Nanobody variants against a Helicobacter pylori restriction subunit

The target was restriction endonuclease subunit S from Helicobacter pylori.

Target sequence: MTERMDALTTPSNWQKVRLGDIAEINPPTIIPNVFYYIDLENVEKGQLLNKQLMTKNKAPSRARRLLSKNDILYQLVRPYQRNNYFFTLNGNYVASTGYAQIRTLQNPSFLYFALHSNYFVNAVLDRCEGTSYPAISSNELKKCEVILP

Starting nanobody, numbered sequentially along the chain: EVQLVESGGGLVQPGGSLRLSCAASGRTISNYDNGWYRQAPGKGRELVAGIDYEGYPLGYADSVKGRFTISRDNAKNTLYLQMNSLRPEDTAVYYCAFRPVGLDLYILSPVDYWGQGTLVTVSS

Predicted starting complex, target first:
């Protein structure tokens, strides 16, 4: 169903591109000594519900995604829930490796909404492993295609 | 068919070393978080060590920290556990596990695939 959208519904001036070709996934970073930590339970449907102030020495080993303004946090486990987050806050925030951190110079707010589309989520689910906890790695996520103007 | 096959277990004296291997087929190791777990007779299965899908170690049980090292070889689709300075308390069946990325390693219900286990016996 979603795989045939590209041929029939894409305007002629829009492009079907791999996510990894238009965005840096999980950019390398140096973790600061003090930061707010964001894990999967802290985000629901685009909203940051809570955050935990931590020091690097006491942080979980998954605390490895130092966020910059306009980064997208994409939920890797149960992606059909769409518990993603568009980061615009000030200060030091570090996210769990349970997210893919997606950084693009190509209209990041548009990309954020495009990643919520049924065609993209279905493509992600086709690459997921497991039954009760369907999950995709960032390596497979970057192979999924998005339609951009 | 997905299969995880552990090997490298055996009988070893206290202070000795073993290297466990978990060869996977049917699934790519780098699409999962991976773990080594162990179960001593009459006890529950417990976390030994974890490594994330990117190859970054996630942690070790306190009882093995500094003695055991988790690693993997993506080209061979194989997970490893190097066990040094073995103690009688390390005697157990050791299992490898492939898990969804990003979840708490201590919760066992999300594990997608378990190996059949390899016995490690540490005794004089």
């Amino acid at each position: 169903m979603t795989e045939r959208m590209d041929a029939l519904t894409t305007p002629s001036n829009w492009q079907k591109v791999r996510l990894g070709d238009i965005a840096e996934i999980n950019p390398p970073t140096i973790i600061p000594n003090v930061f707010y930590y964001i894990d999967l339970e802290n985000v629901e449907k685009g909203q940051l519900l809570n955050k935990q102030l931590m020091t690097k020495n006491k942080a979980p080993s998954r605390a490895r995604r130092l966020l910059s303004k306009n980064d997208i946090l994409y939920q890797l486990v149960r992606p059909y829930q769409r518990n993603n987050y568009f980061f615009t806050l000030n200060g030091n925030y570090v996210a769990s490796t349970g997210y893919a951190q997606i950084r693009t110079l190509q209209n990041p707010s548009f990309l954020y909404f495009a990643l919520h589309s049924n065609y993209f989520v279905n493509a992600v689910l086709d690459r997921c492993e497991g039954t009760s906890y369907p999950a995709i790695s960032s390596n497979e996520l970057k192979k999924c295609e998005v339609i951009l103007p | 068919e997905v299969q995880l096959v552990e090997s490298g277990g055996g009988l070893v004296q206290p202070g000795g070393s073993l290297r466990l291997s978990c060869a996977a087929s049917g699934r790519t190791i780098s699409n999962y978080d991976n773990g080594w777990y162990r179960q001593a007779p009459g006890k529950g299965r417990e976390l030994v060590a974890g490594i994330d899908y990117e190859g970054y170690p996630l942690g070790y049980a306190d009882s093995v920290k500094g003695r055991f090292t988790i690693s993997r070889d993506n080209a061979k689709n194989t997970l490893y556990l190097q066990m040094n300075s073995l103690r009688p308390e390390d005697t157990a069946v050791y299992y490898c596990a492939f898990r969804p990325v990003g979840l708490d390693l201590y919760i066992l219900s999300p594990v997608d695939y378990w190996g059949q286990g390899t016995l490690v016996t540490v005794s004089s």

All structures and binding outcomes here were computed predictions, with no measured affinities behind them.

1. N31→G with G102→S ranked far lower than the starting design, which remained the reference. In CDR1, N31 had hydrogen-bonded to target S137, while G102 in CDR3 had only grazed target L40, R62 and G98. The variant could not be placed reliably on the target. Removing the asparagine amide may have cost a useful bond, but the two substitutions were not tested separately.

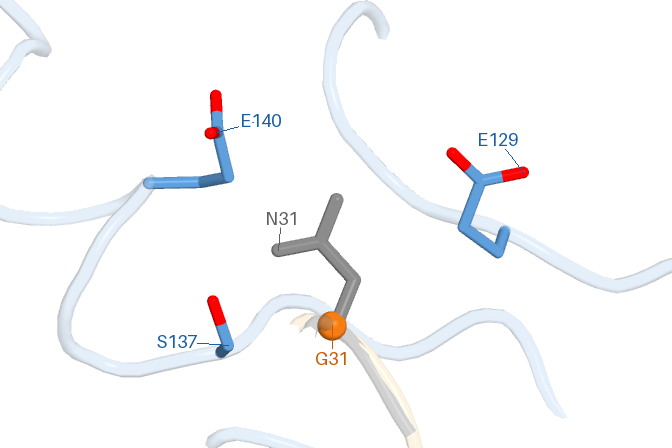
N31→G laid onto the reference pose near target E129, S137 and E140, with the old side chain gray, the new orange and target residues blue. Dashes in these pictures mark polar contacts in a single prediction; some don't hold up in repeat predictions, and the text doesn't count them.

2. Y53→E with I107→D ranked higher and became the reference. In CDR2, Y53 had hydrogen-bonded to target R65 and S138 and rested against L76, S137 and S138. Glutamate gave up target R65 and L76, kept the serine contacts and added a bond to the S138 backbone, a suitable partner for a carboxylate. In CDR3, D107 brushed target Y133, where isoleucine had made no lasting contact. Binder R27 also gained packing against target E129.

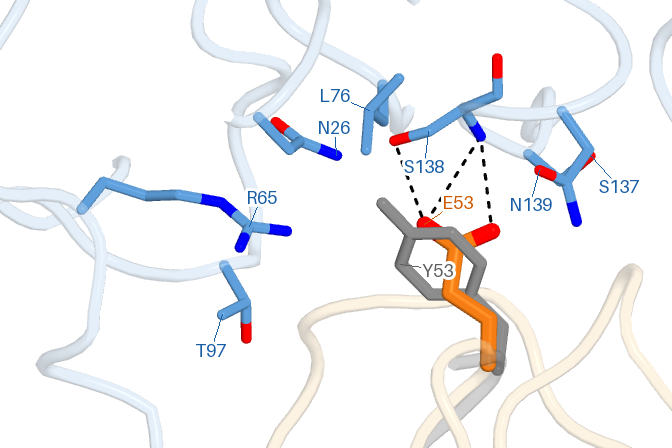
Y53→E among target N26, R65, L76, T97, S137, S138 and N139.

3. Predicted affinity was far lower for D52→Y, Y56→R and L103→P, and the variant was dropped. Y52 lay against target T97, but the salt bridges from binder positions 52 and 54 to target R64 were gone. R56 put a positive charge beside that same arginine, where tyrosine had packed. In CDR3, P103 kept a backbone hydrogen bond to target R62 but lost leucine's contacts with target V77 and Y133. Both charge pairing and hydrophobic fit appeared to suffer.

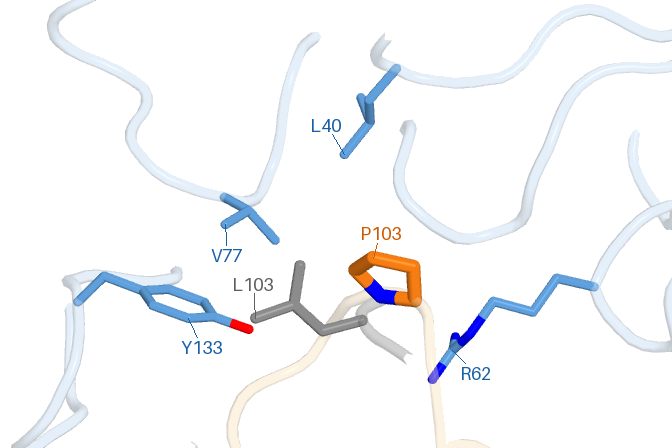
L103→P beside target L40, R62, V77 and Y133.

4. E54→W, Y56→R and S109→F were expected to reduce affinity sharply, so the reference stood. Binder E54 had formed salt bridges with target R64 and R65, Y56 had leaned on target R64, and S109 had skimmed target Y133. No dependable complex emerged. Removing an acid and adding a base next to these arginines probably spoiled the charge match.

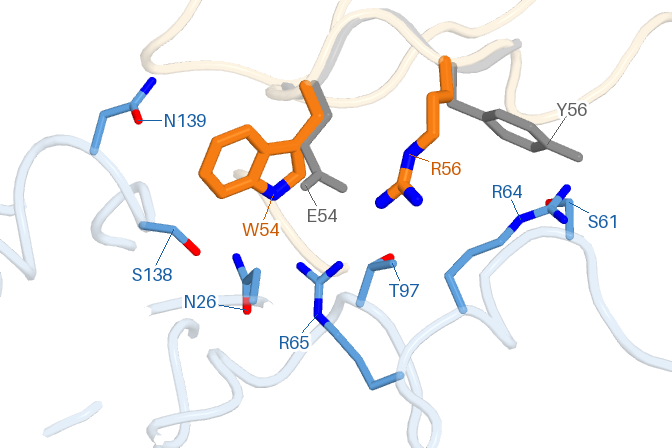
E54→W and Y56→R near target N26, S61, R64 and R65.

5. G102→L with P110→R ranked far lower and was set aside. Leucine made fuller contact than glycine, settling against target R62, V77 and G98. However, R110 only grazed target S132, whereas proline had packed against target Y133. Binder R27 also lost its salt bridge and packing with target E129, and binder E53 its packing with target S137. These losses may have outweighed the new leucine contacts.

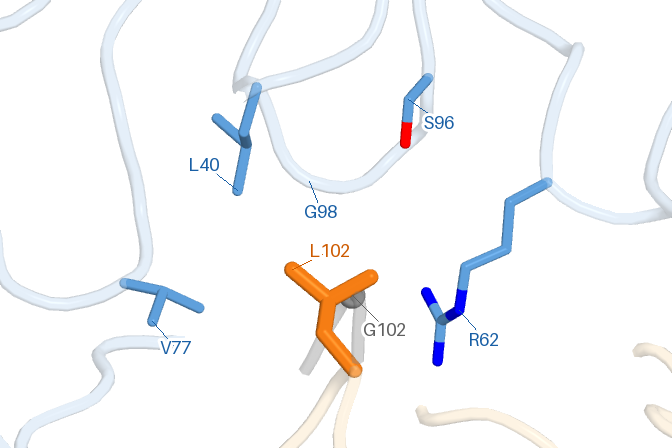
G102→L with target L40, R62, V77, S96 and G98.

6. For P100→V with P110→R, predicted affinity was lower, and neither was kept. In CDR3, V100 packed against target E129 and A135, where proline had made only glancing contacts. R110 now lay against target Y133 and hydrogen-bonded to it and to S132, while binder R27 lost its packing on target E129. The contacts did not readily explain the decline. Arginine at 110 was a suspect, being shared with variant 5, but was never tested alone.

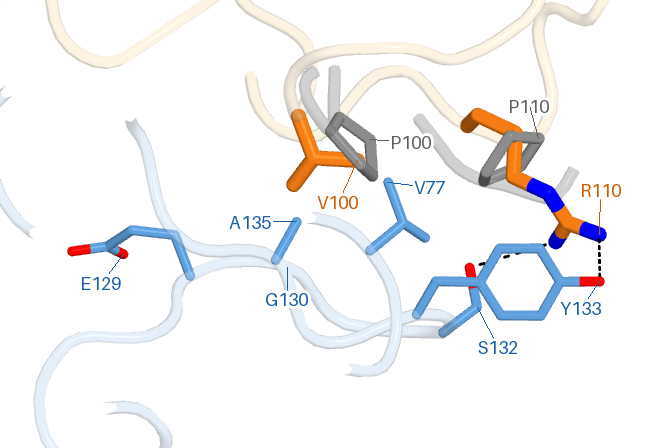
P100→V and P110→R near target E129, S132, Y133 and A135.

7. N31→Y, Y32→G and P100→V ranked lower, leaving the reference unchanged. The nanobody shifted, and Y31 lay against target N139, E140 and K143 in place of asparagine's hydrogen bond to target S137. G32 lost tyrosine's hydrogen bond and packing with target E129, and binder R27 stopped packing there too. V100 contacted target E129, A135, I136 and S137, apparently too little to offset the disruption in CDR1.

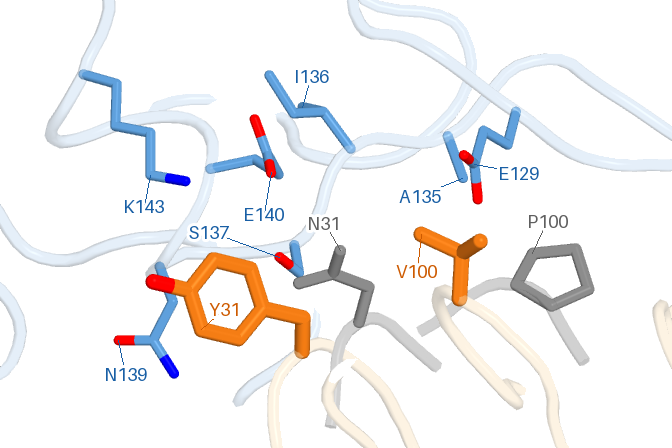
N31→Y and P100→V near target E129, A135, S137, N139, E140 and K143.

8. I29→F, P100→V and G102→L were expected to enhance affinity, and all three entered the reference. V100 again nestled against target E129, A135, I136 and S137, this time with binder N31 and Y32 intact. L102 made a backbone hydrogen bond to target R62, while position 29 had no persistent contact before or after. Binder S30 gained a hydrogen bond to target N139, and binder R99 bonded to the backbone of target E129 and Y133. In exchange, R27 lost packing on target E129, and E53 lost its contacts with target S137 and the S138 backbone. Valine and leucine had both appeared in lower-ranked variants, suggesting that the accompanying substitutions mattered.

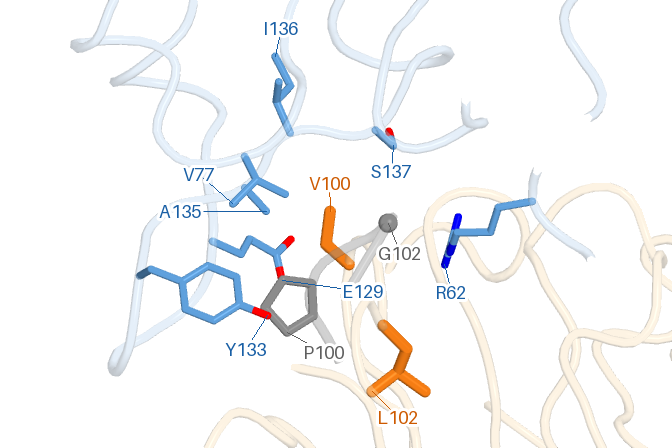
P100→V and G102→L with target R62, V77, E129, A135, I136 and S137.

9. S30→N, Y32→F and D33→N gave far lower predicted affinity and were discarded. In the reference, S30 hydrogen-bonded to target N139, Y32 to target E129, and D33 formed a salt bridge with target R62. The variant's placement was too uncertain to read contacts from. Although similar in shape, the new residues lacked the tyrosine hydroxyl and the aspartate charge, so CDR1 probably depended on specific polar groups.

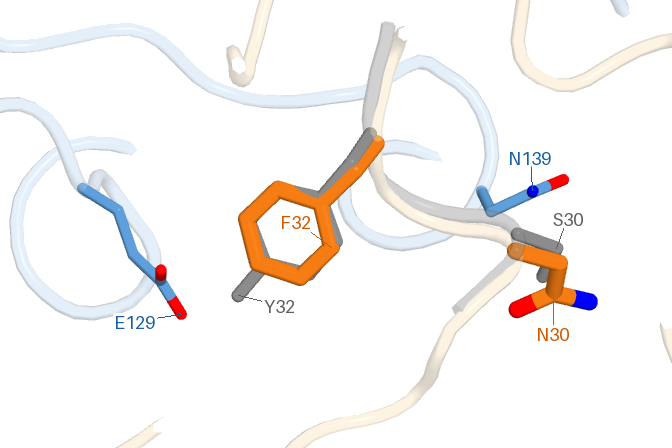
S30→N and Y32→F beside target E129 and N139.

10. The variant carrying N31→H, Y32→R and D33→Y ranked far lower, and the reference was retained. Binder N31 had been hydrogen-bonding to target S137 and E140, alongside the contacts of Y32 with target E129 and D33 with target R62. Arginine could in principle pair with that glutamate, but no credible binding mode was found. Losing the acid at 33 was again a possible cause.

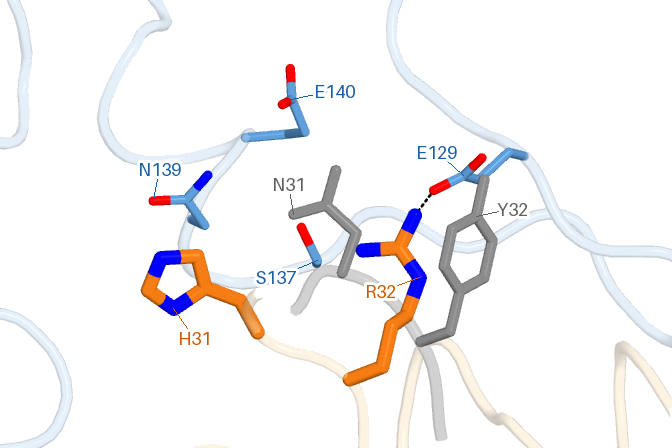
Y32→R and N31→H near target E129, S137, N139 and E140.

11. Predicted affinity was higher with R99→G, P110→I and V111→I, making this the new reference. G99 gave up arginine's bonds to the backbone of target E129 and Y133, along with its packing on Y133. I110 rested on target Y133 as proline had, and position 111 still made no stable contact. Binder L103 gained packing against target R62. The contacts alone did not account for the improvement; a more flexible CDR3 may have seated better.

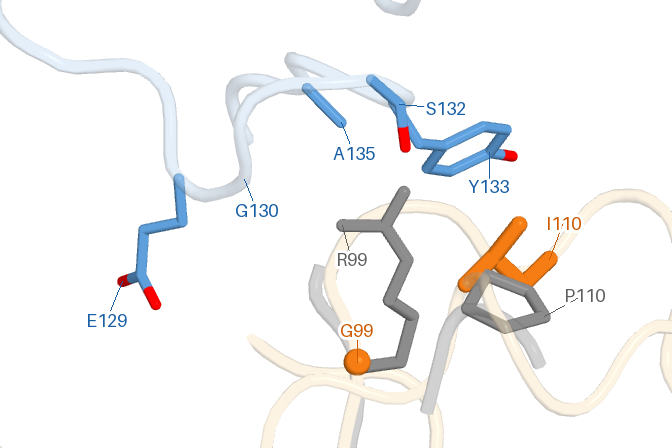
R99→G and P110→I with target E129, G130, S132, Y133 and A135.

12. Y56→F, L58→F and L103→G were expected to reduce affinity greatly and were not adopted. Binder Y56 and L58 had lain against target R64 and R62, respectively. L103 had packed against target L40, R62 and V77 and made a backbone hydrogen bond to Y133. The variant had no trustworthy pose, but glycine would presumably have left that largely hydrophobic patch uncovered.

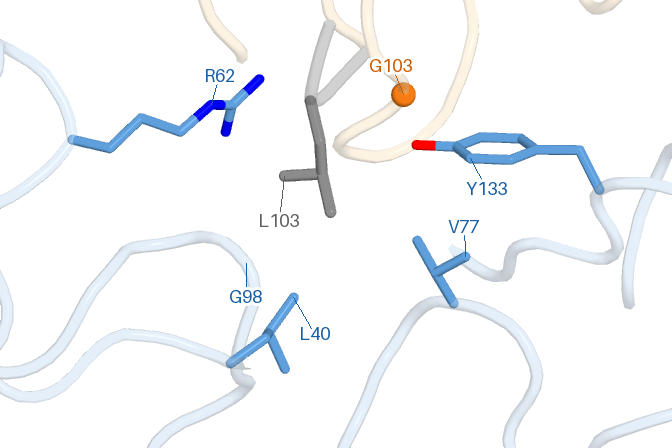
L103→G laid onto the reference pose near target L40, R62, V77, G98 and Y133.

13. D33→L with Y56→F ranked far lower, so the reference held. No reliable complex was obtained. Leucine could not reproduce aspartate's salt bridge to target R62, whereas phenylalanine retained the ring that had contacted target R64. That made position 33 the likelier cause, consistent with variants 9 and 10, although Y56→F had also been present in variant 12.

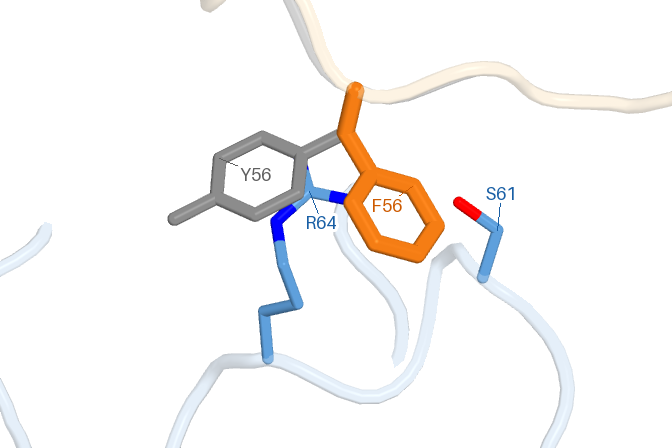
Y56→F laid onto the reference pose beside target S61 and R64.

14. With Y32→R, Y56→S and I110→V, predicted affinity was far lower, and nothing was carried forward. The substitutions removed the rings that had met target E129 and R64 and shortened the side chain against target Y133. The variant's orientation remained uncertain, so lost packing was only a plausible explanation.

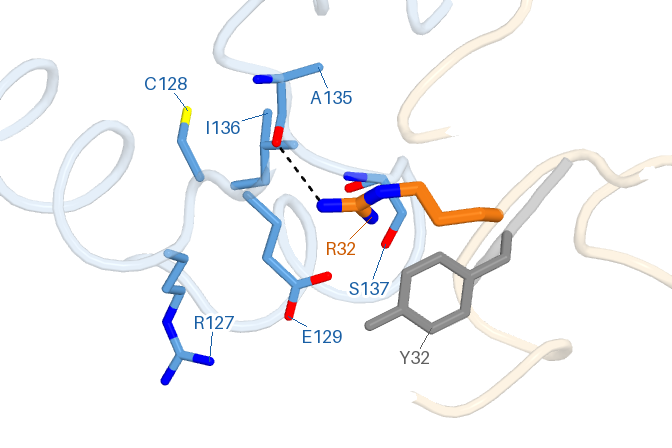
Y32→R among target R127, C128, E129, A135, I136 and S137.

15. V101→D, L102→F and L103→V ranked far lower and did not replace the reference. Binder V101 had sat against target L76, V77 and A135, L102 had made a backbone bond to target R62, and L103 had covered target L40, R62 and V77. No convincing pose resulted. Burying a carboxylate among nonpolar groups was probably costly, and resizing both leucines may have worsened the fit.

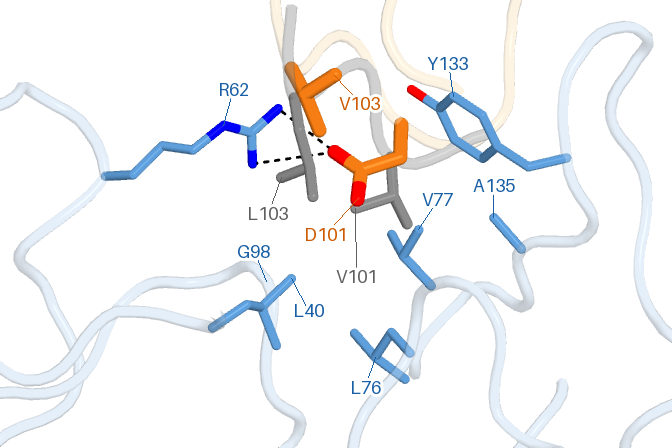
V101→D and L103→V with target L40, R62, L76, V77, Y133 and A135.

The best design overall was variant 11, which ranked far higher than the start and had a confidently predicted interface. It carried I29→F, Y53→E, R99→G, P100→V, G102→L, I107→D, P110→I and V111→I.

Final sequence: EVQLVESGGGLVQPGGSLRLSCAASGRTFSNYDNGWYRQAPGKGRELVAGIDEEGYPLGYADSVKGRFTISRDNAKNTLYLQMNSLRPEDTAVYYCAFGVVLLDLYDLSIIDYWGQGTLVTVSS

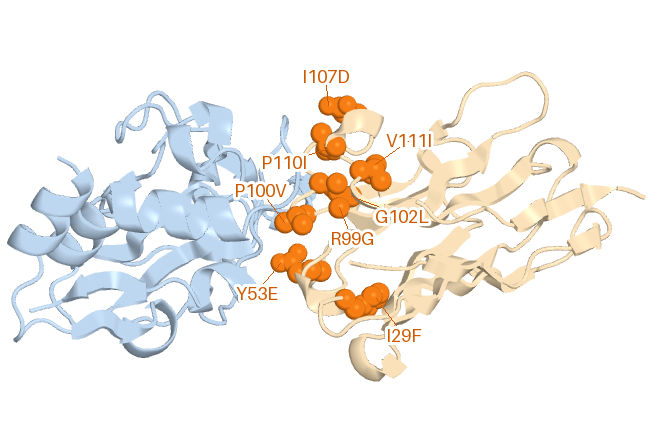
The final complex, with the target pale blue, the binder pale orange and side chains that differ from the start as orange spheres.

The predictions favored a binder with acids facing the target's arginines: D33 against target R62, D52 against R64, and E54 against R64 and R65, with binder Y56 and L58 packing alongside. In CDR1 they favored hydrogen bonds, from S30 to target N139, N31 to target S137 and E140, and Y32 to target E129. In CDR3 they favored aliphatic side chains: V100 against target A135 and I136, V101 and L103 over target L40, L76 and V77, and I110 on target Y133, with L102 supplying a backbone bond to target R62.

Substitutions always came in groups, so individual effects remained inferences. On that basis, the predictions argued against removing the acids at binder positions 33, 52 and 54, replacing N31, Y32 or Y56, putting arginine at 56 or 110, introducing a charge at 101, or shrinking L103.